# Side Chains Between an Antibody Fv and a Kyrpidia DUF1450 Protein

Target, a DUF1450 domain-containing protein from Kyrpidia: MVVIVEVCDINPAATLDWDDLEIKYPGTSVILHSCLSQCELCAEYAYAFVDGDILMADSAEQLYKDVLARVEGVWKAWHQAD

Starting antibody Fv, with heavy-chain residues marked H:, light-chain residues marked L:, and each chain numbered sequentially: VH: QVQLVQSGAEVKKPGSSVKVSCKASGGSINRYKISWVRQAPGQGLEWMGWIIPFLDETNYAQKFQGRVIITADESSNTAYMELNSLKSEDTAVYYCAKMSSTPVVDSGSGSQRALDIWGQGTMVTVSS VL: DIVLTQTPLSLPVSLGDQASISCRSSQSLLHSNGKTYFHWYLQKPGQSPKLLIYKVSNRQSGVPDRFSGSGSGTDFTLKISRVEAEDLGVYFCSQYDVDLHTTFGAGTKLELK

Predicted complex (target, then binder):
């Protein structure tokens, strides 16, 4: 399984505990970038990319929950296909 | 700056329970992973478990599974550790500590997974 | 759980000495994400533990550059180039494992000869 989560380092979500996702779901990589070309979103929303799909939320905590749910969904699909 | 302030010392009888509080200031406890670590007199550090309050997720060391309950209350910005069925060997200083989440650009996620801020400790004495 | 074995358990020194403390893990601490969550703490007498070194070799803010950490896999070392009185206390190694558990070494007491 390979899942790429991309978080802008100046986004409110950057300070949450993303390494737990990498440890909990092996094959997940969380990458902090200095720029994700969404500067206007950083001013208004918490956001991240999961395999290129943007997820946005009104709070960093909700974004983390949404990303966790997406990653868990991919993990579950991998294990069901077996 | 984040600070963790714990409740005062307690003296307990064997078989009873203790609940230690850990109040955060300078930040929301809801965002932190809070660990509990104890230290018996003259001994080393022993990890008991952690909570991530906004996920309502806990994880306990095998030794304490079934005896420890870790909770948090966002409205009071306070985490709690309850240890049941106390024995004399539970006499220790109990610490709460925050797991570090400081970002480190270009090295993946910023998480350090280290205990960077510690409470002052709570002495719990279990004696007949 | 992963076992951390510290040596020595007691390290008597004179001020100005170099000091070296070892910590060995029962299994490799290199995670599949390429990171090693291995840390050093100092507990001075009557105080709570304080983080010194995180992720093997990174000094926490405010920690003097006379402290350095190194190692990989199962073998880790903390070095103090020139011991000062404020460095006395008990040093603990620590790790964060794949089950999201923390364990500590038994501690090394750095004390005056």
């Amino acid at each position: 399984m390979v899942v790429i989560v991309e978080v802008c380092d100046i986004n409110p979500a950057a300070t949450l505990d993303w390494d737990d996702l990498e440890i909990k779901y092996p094959g997940t990589s969380v990458i902090l970038h200095s720029c994700l070309s969404q500067c206007e979103l950083c001013a208004e929303y918490a956001y991240a990319f999961v395999d290129g799909d943007i997820l946005m939320a009104d709070s960093a905590e909700q974004l983390y929950k949404d990303v966790l749910a997406r990653v868990e969904g991919v993990w579950k699909a991998w294990h069901q296909a077996d | 700056q984040v600070q963790l302030v714990q409740s005062g010392a307690e003296v307990k009888k064997p078989g009873s329970s203790v609940k230690v509080s850990c109040k955060a200031s300078g930040g929301s406890i809801n965002r932190y992973k809070i660990s509990w670590v104890r230290q018996a007199p003259g001994q080393g550090l022993e990890w008991m478990g952690w909570i991530i309050p906004f996920l309502d997720e806990t994880n306990y060391a095998q030794k304490f599974q079934g005896r420890v309950i870790i909770t948090a209350d966002e409205s009071s910005n306070t985490a709690y550790m309850e240890l049941n069925s106390l024995k004399s060997e539970d006499t220790a200083v109990y610490y709460c500590a925050k797991m570090s989440s400081t970002p480190v650009v270009d090295s993946g996620s910023g998480s350090q997974r280290a205990l960077d801020i510690w409470g002052q400790g709570t002495m719990v004495t279990v004696s007949s | 759980d992963i076992v951390l074995t510290q040596t020595p358990l007691s390290l008597p020194v004179s001020l100005g000495d170099q000091a070296s403390i070892s910590c060995r893990s029962s299994q490799s601490l290199l995670h599949s994400n390429g990171k090693t969550y291995f840390h050093w703490y100092l507990q001075k007498p009557g105080q709570s533990p304080k983080l010194l070194i995180y992720k093997v070799s990174n000094r926490q803010s405010g920690v003097p550059d006379r402290f350095s950490g190194s190692g990989s896999g199962t073998d880790f070392t903390l070095k103090i180039s020139r011991v000062e009185a404020e460095d006395l206390g008990v040093y603990f190694c620590s790790q964060y494992d794949v089950d999201l558990h923390t364990t500590f070494g038994a501690g090394t007491k750095l004390e005056l000869k």

Nothing here is measured in a laboratory: the structures are computed, and each effect is called from a structure prediction model's own confidence in the interface.

## CDR-H3 and the neighboring loops

H:V105R/H:L115F vs. the working design, which is still the starting antibody: predicted stronger. H:Val105, in CDR-H3, packs on the target's Asp9. As arginine it forms a salt bridge with Asp9 and also packs on the target's Leu32, where H:Pro103 now packs too. H:115 has no steady target contact as leucine or as phenylalanine. Placing a positive charge beside an acidic residue plausibly helps, though the two mutations are not separated. Both are carried forward.

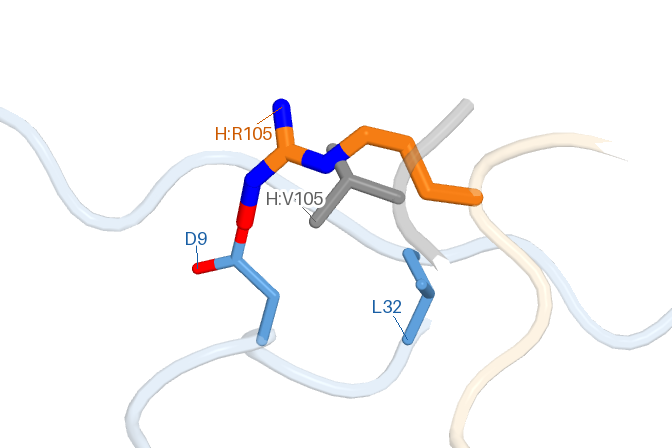
The H:V105R mutation beside target residues Asp9 and Leu32, with the old side chain in gray, the new one in orange and the target's residues in blue. Here and below, any dashes link polar atoms that lie close in one sampled model; a bond that most other predictions lack is treated as absent in the text.

H:L55R/L:L100M: predicted binding deteriorates sharply versus the working design. H:Leu55, in CDR-H2, packs on the target's Tyr64 and Lys65, while L:Leu100, in CDR-L3, packs on its Asp20, Ile23 and Lys24. The model settles on no reliable arrangement for the candidate, so there are no new contacts to compare. One likely problem is that H:Arg55 would bring a positive charge near Lys65. The working design stays as it is.

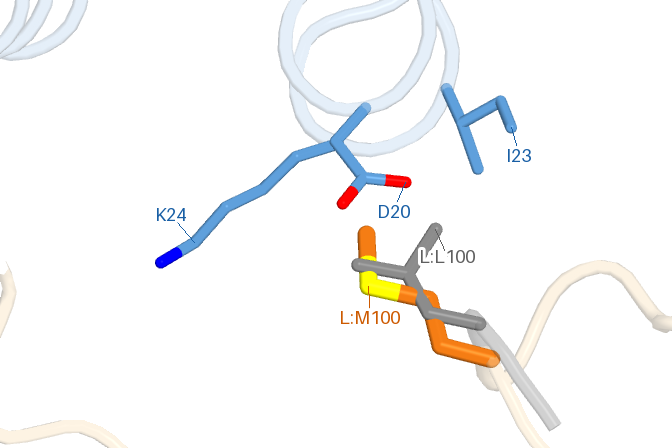
The L:L100M mutation near target residues Asp20, Ile23 and Lys24.

The predicted affinity conferred by H:S107E/H:R113K exceeds that of the working design. Both positions lie in CDR-H3. H:107 has no steady target contact before or after. H:Arg113 forms salt bridges with the target's Asp17 and Asp20; H:Lys113 keeps both and also packs on Asp17 and Asp19. Because the positive charge is preserved, the contacts give only a thin explanation for the gain. Both mutations join the working design.

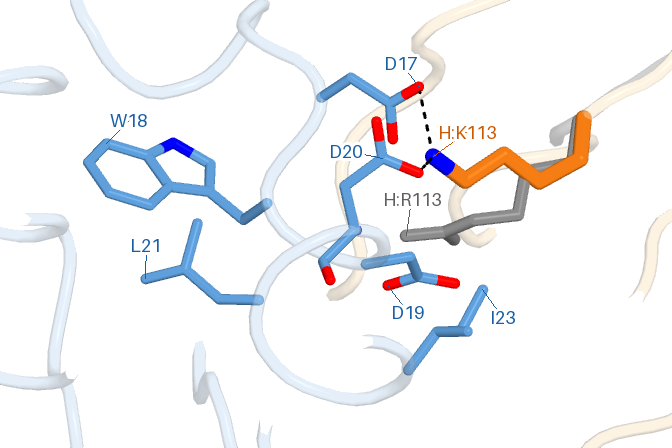
The H:R113K mutation among target residues Asp17, Trp18, Asp19, Asp20, Leu21 and Ile23.

## CDR-H1 and CDR-H2 around Glu61

H:R31G/H:L55I/H:R105K vs. the working design: predicted weaker. H:Arg31, in CDR-H1, forms a salt bridge with the target's Glu61, a hydrogen bond to Thr15 and packing on Leu16; H:Gly31 keeps none of these. H:Ile55 still packs on Lys65 but no longer on Tyr64. H:Lys105 loses the contact with Asp9, and L:Lys35 loses a salt bridge with Glu22. Glycine has no side chain to answer Glu61, a probable part of the cost. None of the three is kept.

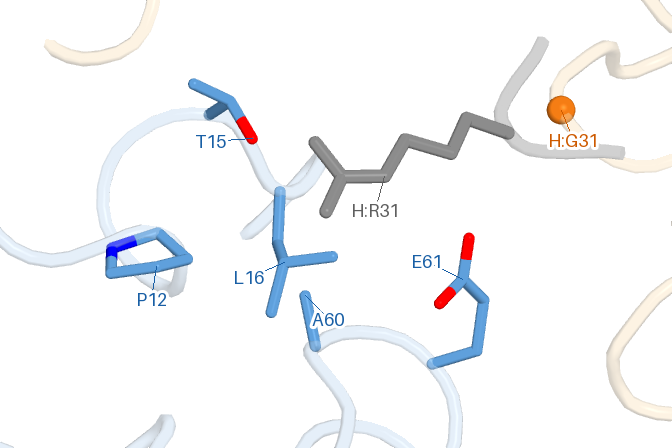
The H:R31G mutation near target residues Pro12, Thr15, Leu16, Ala60 and Glu61.

H:R31H/H:F54L: predicted binding deteriorates versus the working design. H:His31 makes no steady contact in place of arginine's links to Thr15, Leu16 and Glu61. In CDR-H2, H:Phe54 packs on the target's Leu16, Glu61 and Tyr64, and its backbone hydrogen-bonds to Lys65; H:Leu54 only grazes Glu61. Salt bridges from H:Arg105 to Asp9 and from L:Lys35 to Glu22 also vanish, while H:Lys113 gains packing on Ile23. Leucine's smaller, non-aromatic side chain may fill this area less well. The working design is unchanged.

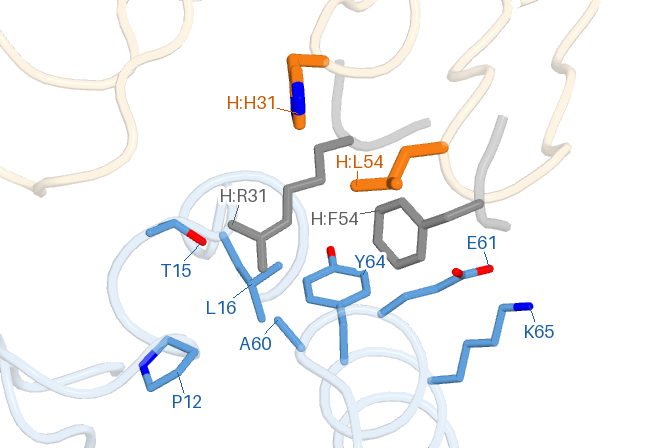
The H:R31H and H:F54L mutations near target residues Pro12, Thr15, Leu16, Ala60, Glu61, Tyr64 and Lys65.

## CDR-H3 from Asp9 to Asp20

The predicted affinity conferred by H:R105S/H:S111T/L:V98L roughly equals that of the working design. H:Ser105 gives up arginine's salt bridge with Asp9 and makes only slight contact with Asp9 and Leu32. H:Ser111 hydrogen-bonds to the target's Asp17 and packs on Asp19, whereas H:Thr111 just packs on Asp17. In CDR-L3, L:98 lies at the edge of Ile23 with either side chain. The Asp9 salt bridge may therefore contribute little, unless another change offsets its loss. The working design keeps its original residues.

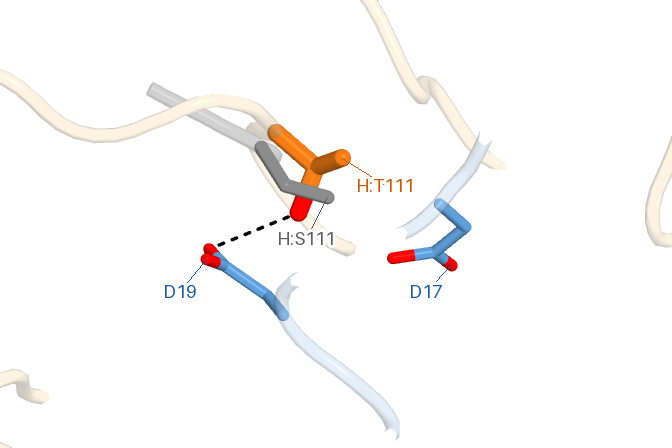
The H:S111T mutation near target residues Asp17 and Asp19.

H:L55F/H:S100R/H:R105Y vs. the working design: predicted far weaker. Before the change, H:Leu55 packs on Tyr64 and Lys65, H:Arg105 pairs with Asp9, and H:Ser100 has no steady contact with the target. The prediction offers no dependable placement for the new residues. Phenylalanine's extra bulk at H:55 could be hard to fit, but three mutations arrive together and the contacts cannot assign blame. All three are dropped.

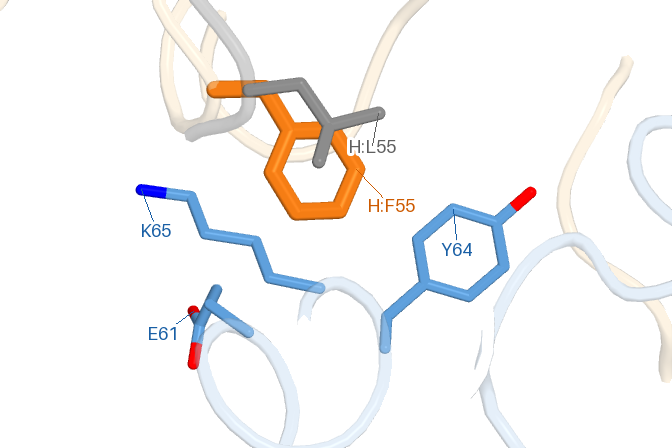
The H:L55F mutation near target residues Glu61, Tyr64 and Lys65.

H:K33A/L:L100N: predicted binding deteriorates markedly versus the working design. H:Lys33, in CDR-H1, forms a salt bridge with the target's Asp20, and L:Leu100 packs on Asp20 and Ile23. The candidate's pose is too uncertain to read. Alanine removes a positive charge facing an acidic residue, and asparagine puts a polar group where leucine meets Ile23; either or both could hurt. The working design stands.

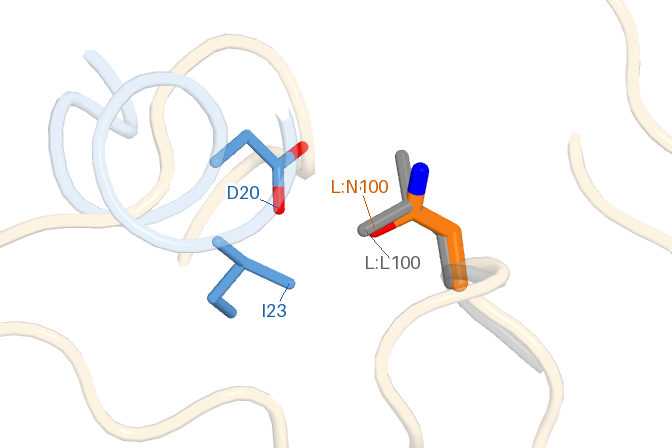
The L:L100N mutation near target residues Asp20 and Ile23, with the variant laid onto the earlier design's pose.

The predicted affinity conferred by H:I52E/H:T102S/H:K113R far exceeds that of the working design. H:Ile52, in CDR-H2, only skims the target's Asp20, and H:Glu52 places a like charge near it. H:Thr102 has no steady contact, while H:Ser102 gains a backbone hydrogen bond to Asp17. H:Arg113, the residue of the starting antibody, retains the salt bridges with Asp17 and Asp20. Nearby, H:Val104 now packs on Ala14 and Trp18 and shares a backbone-to-backbone hydrogen bond with Leu16. H:Arg31 loses its packing, and H:Arg105 its salt bridge with Asp9. Since like charges repel, the gain more plausibly comes from the CDR-H3 contacts than from H:Glu52, but no candidate isolates them. All three mutations are carried forward.

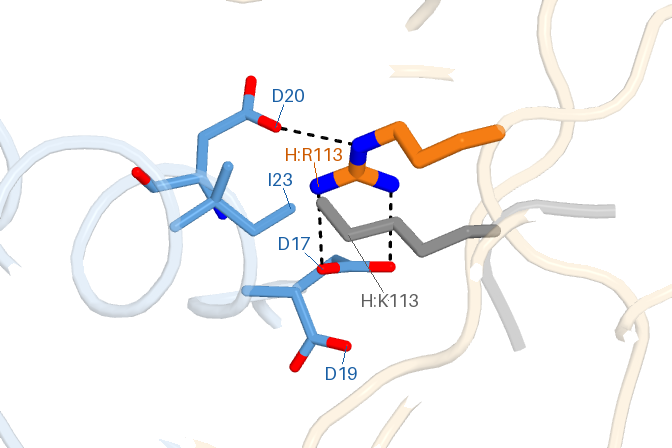
The H:K113R mutation near target residues Asp17, Asp19, Asp20 and Ile23.

## The light chain beside Ile23, and its heavy-chain neighbors

L:N33M/L:V98I/L:L100I vs. the working design: predicted far weaker. L:Asn33, in CDR-L1, hydrogen-bonds to the target's Glu22 and packs on it. L:Leu100 packs on Asp20, Ile23 and Lys24, with L:Val98 at the margin. No trustworthy pose emerges for the candidate. Methionine cannot replace asparagine's polar partnership with Glu22, which may be part of the trouble. The working design is retained.

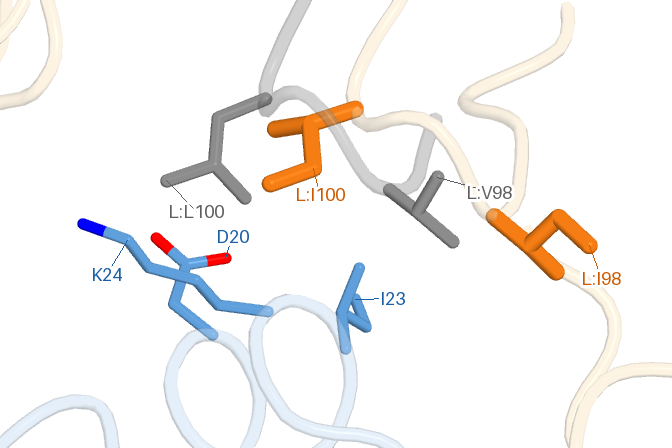
The L:V98I and L:L100I mutations near target residues Asp20, Ile23 and Lys24.

H:R31S/H:E107F/H:R113L: predicted binding deteriorates versus the working design. H:Ser31 loses the salt bridge with Glu61. H:Glu107 has only marginal contact with Leu32, and H:Phe107 has no steady contact at all. H:Leu113 replaces salt bridges to Asp17 and Asp20 with faint contacts to Asp17, Asp19, Asp20 and Ile23. Removing two positive charges from an acidic surface is a reasonable explanation, without showing which matters more. None of the mutations is adopted.

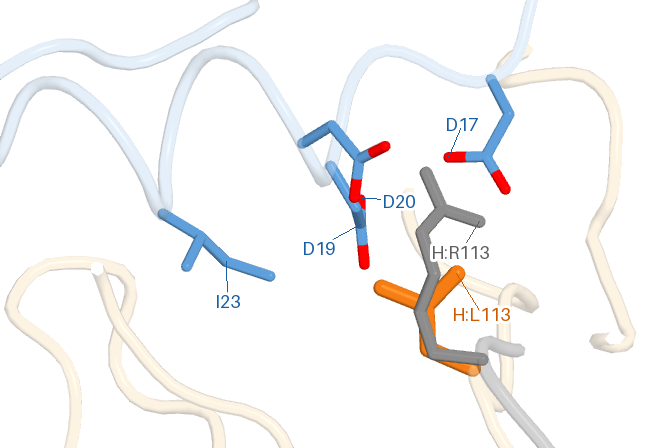
The H:R113L mutation near target residues Asp17, Asp19, Asp20 and Ile23.

The predicted affinity conferred by H:R31N/L:Y37F trails far behind that of the working design. H:Asn31 loses the salt bridge with Glu61. In CDR-L1, L:Phe37 still packs on the target's Asp19 and Ile23 but lacks tyrosine's hydrogen bond to Asp19. CDR-H3 also loses contacts: H:Ser101 with Asp17, the H:Ser102 backbone with Asp17, and H:Pro103 with Thr15. Gains by H:Arg105 on Leu32, L:Ser32 with the backbone of Glu22, and L:Val98 on Ile23 do not rescue the prediction. Loss of polar and charged partners probably contributes. The working design remains.

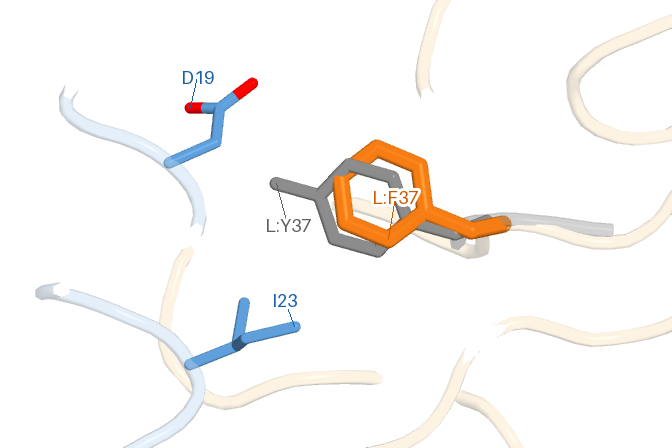
The L:Y37F mutation near target residues Asp19 and Ile23.

H:F54L/L:Y96F/L:L100V vs. the working design: predicted far weaker. The whole pose shifts. H:Phe54 packs on Glu61, whereas H:Leu54 packs on Leu16. In CDR-L3, L:Tyr96 hydrogen-bonds to Asp20 and packs on Asp20 and Ile23; L:Phe96 holds no steady contact, nor does L:Val100. New salt bridges join H:Lys33 to Asp17 and L:Lys35 to Glu22, but H:Leu55 leaves Lys65, and H:Ser102 and H:Pro103 lose their contacts with Asp17 and Thr15. Phenylalanine lacks the hydroxyl that tyrosine can use near Asp20, a possible factor among the three mutations. The candidate is set aside.

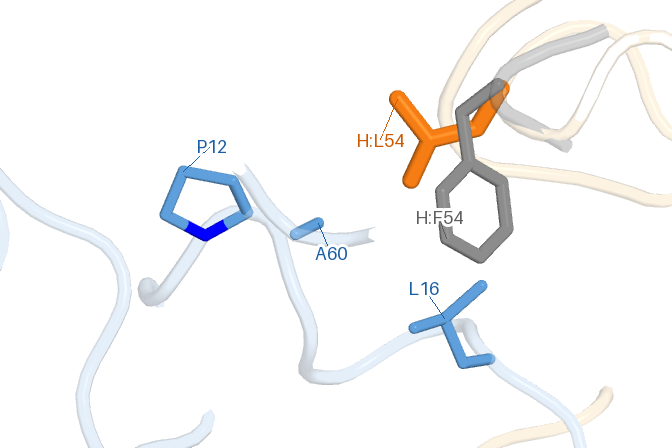
The H:F54L mutation near target residues Pro12, Leu16 and Ala60, with the old binder laid onto the new pose.

H:L55I/L:N33G: predicted binding deteriorates versus the working design. H:Ile55 still packs on Tyr64 and Lys65, and neighboring H:Asp56 gains a salt bridge with Lys65. L:Gly33, however, loses asparagine's hydrogen bond to Glu22 and its packing there. With the H:55 contacts intact, the missing asparagine side chain is the likelier cause, although the pair is not separated. Neither mutation is kept.

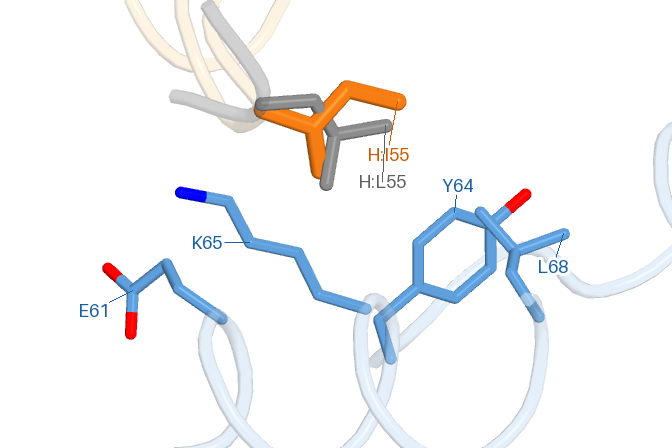
The H:L55I mutation near target residues Glu61, Tyr64, Lys65 and Leu68.

The predicted affinity conferred by H:R105V/L:L100K trails far behind that of the working design. H:Arg105 packs on the target's Ala14 and shares a backbone-to-backbone hydrogen bond with it; H:Val105 packs on His33 instead, in a shifted pose. L:Lys100 trades leucine's packing on Asp20, Ile23 and Lys24 for a salt bridge with Asp20. H:Lys33 now pairs with Asp17 and L:Asn33 packs on Ile23, but H:Ser102, H:Pro103 and H:Val104 lose contacts with Asp17, Thr15 and Ala14. A lysine near Ile23 and Lys24 may suit the site poorly despite its new partner. The working design holds.

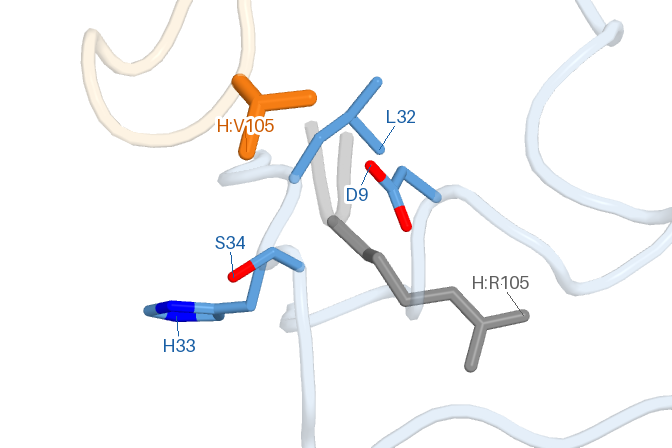
The H:R105V mutation near target residues Asp9, Leu32, His33 and Ser34, with the old binder laid onto the new pose.

H:F54Y/H:V104I/L:Y96M vs. the working design: predicted far weaker. H:Phe54 packs on Glu61. H:Val104 packs on Ala14 and Trp18 and shares a backbone-to-backbone hydrogen bond with Leu16. L:Tyr96 hydrogen-bonds to Asp20 and packs on it and Ile23. No settled pose is available for the replacements. Methionine cannot reproduce tyrosine's hydrogen bond, one possible reason among three simultaneous mutations. The working design is left intact.

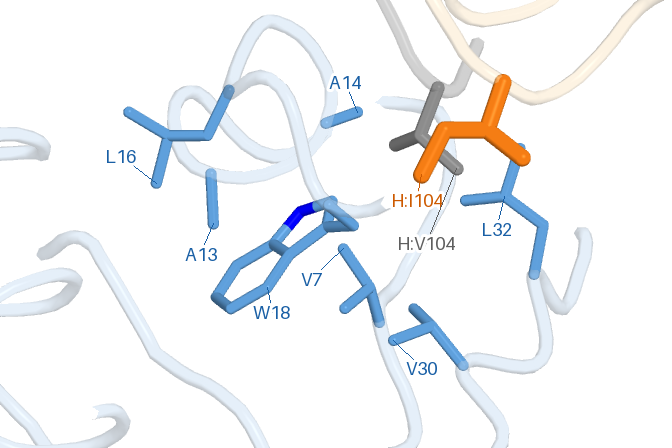
The H:V104I mutation near target residues Val7, Ala13, Ala14, Leu16, Trp18, Val30 and Leu32.

## The complete interface

The overall best is the candidate that introduced H:I52E/H:T102S/H:K113R. It also carries H:V105R, H:L115F and H:S107E, while H:113 is back to its original arginine. Its interface is confidently modelled, and its predicted binding is far stronger than the starting antibody's.

Final design, heavy and light chains: VH: QVQLVQSGAEVKKPGSSVKVSCKASGGSINRYKISWVRQAPGQGLEWMGWIEPFLDETNYAQKFQGRVIITADESSNTAYMELNSLKSEDTAVYYCAKMSSSPVRDEGSGSQRAFDIWGQGTMVTVSS VL: DIVLTQTPLSLPVSLGDQASISCRSSQSLLHSNGKTYFHWYLQKPGQSPKLLIYKVSNRQSGVPDRFSGSGSGTDFTLKISRVEAEDLGVYFCSQYDVDLHTTFGAGTKLELK

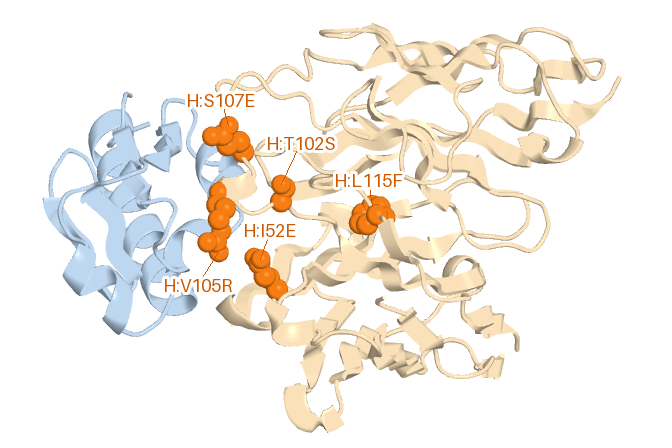
The whole final complex, with the target in pale blue, the binder in pale orange and the side chains that differ from the start as orange spheres.

## What this target wants from a binder

The target presents an acidic surface, and the predictions favor positive charge against it. H:Arg31 faces Glu61, and every replacement tried there belongs to a weaker candidate. H:Lys33 faces Asp20. H:113 serves Asp17 and Asp20 as arginine or lysine, whereas leucine appears only in a weaker set. L:Lys35 pairs with Asp19 and is never varied.

Around Ile23, the predictions favor keeping leucine at L:100, since all five substitutes fall in far weaker candidates. They also favor tyrosines at L:37 and L:96, which combine packing with hydrogen bonds to Asp19 and Asp20, and asparagine at L:33 to meet Glu22. At the other edge, phenylalanine at H:54 and leucine at H:55 look preferable; arginine near Lys65 is best avoided.

In CDR-H3, H:Ser102, H:Pro103 and H:Val104 line up along Asp17, Thr15, Ala14, Leu16 and Trp18, and the largest predicted gain coincides with that arrangement. H:105 is less clear: arginine arrives with a gain, serine appears in an equivalent candidate, and lysine, tyrosine and valine appear in weaker ones. H:Glu52 comes with the best design, but its like charge near Asp20 is no reason to seek acids there. Almost every lesson rests on combined mutations, so testing them singly would be the natural next step.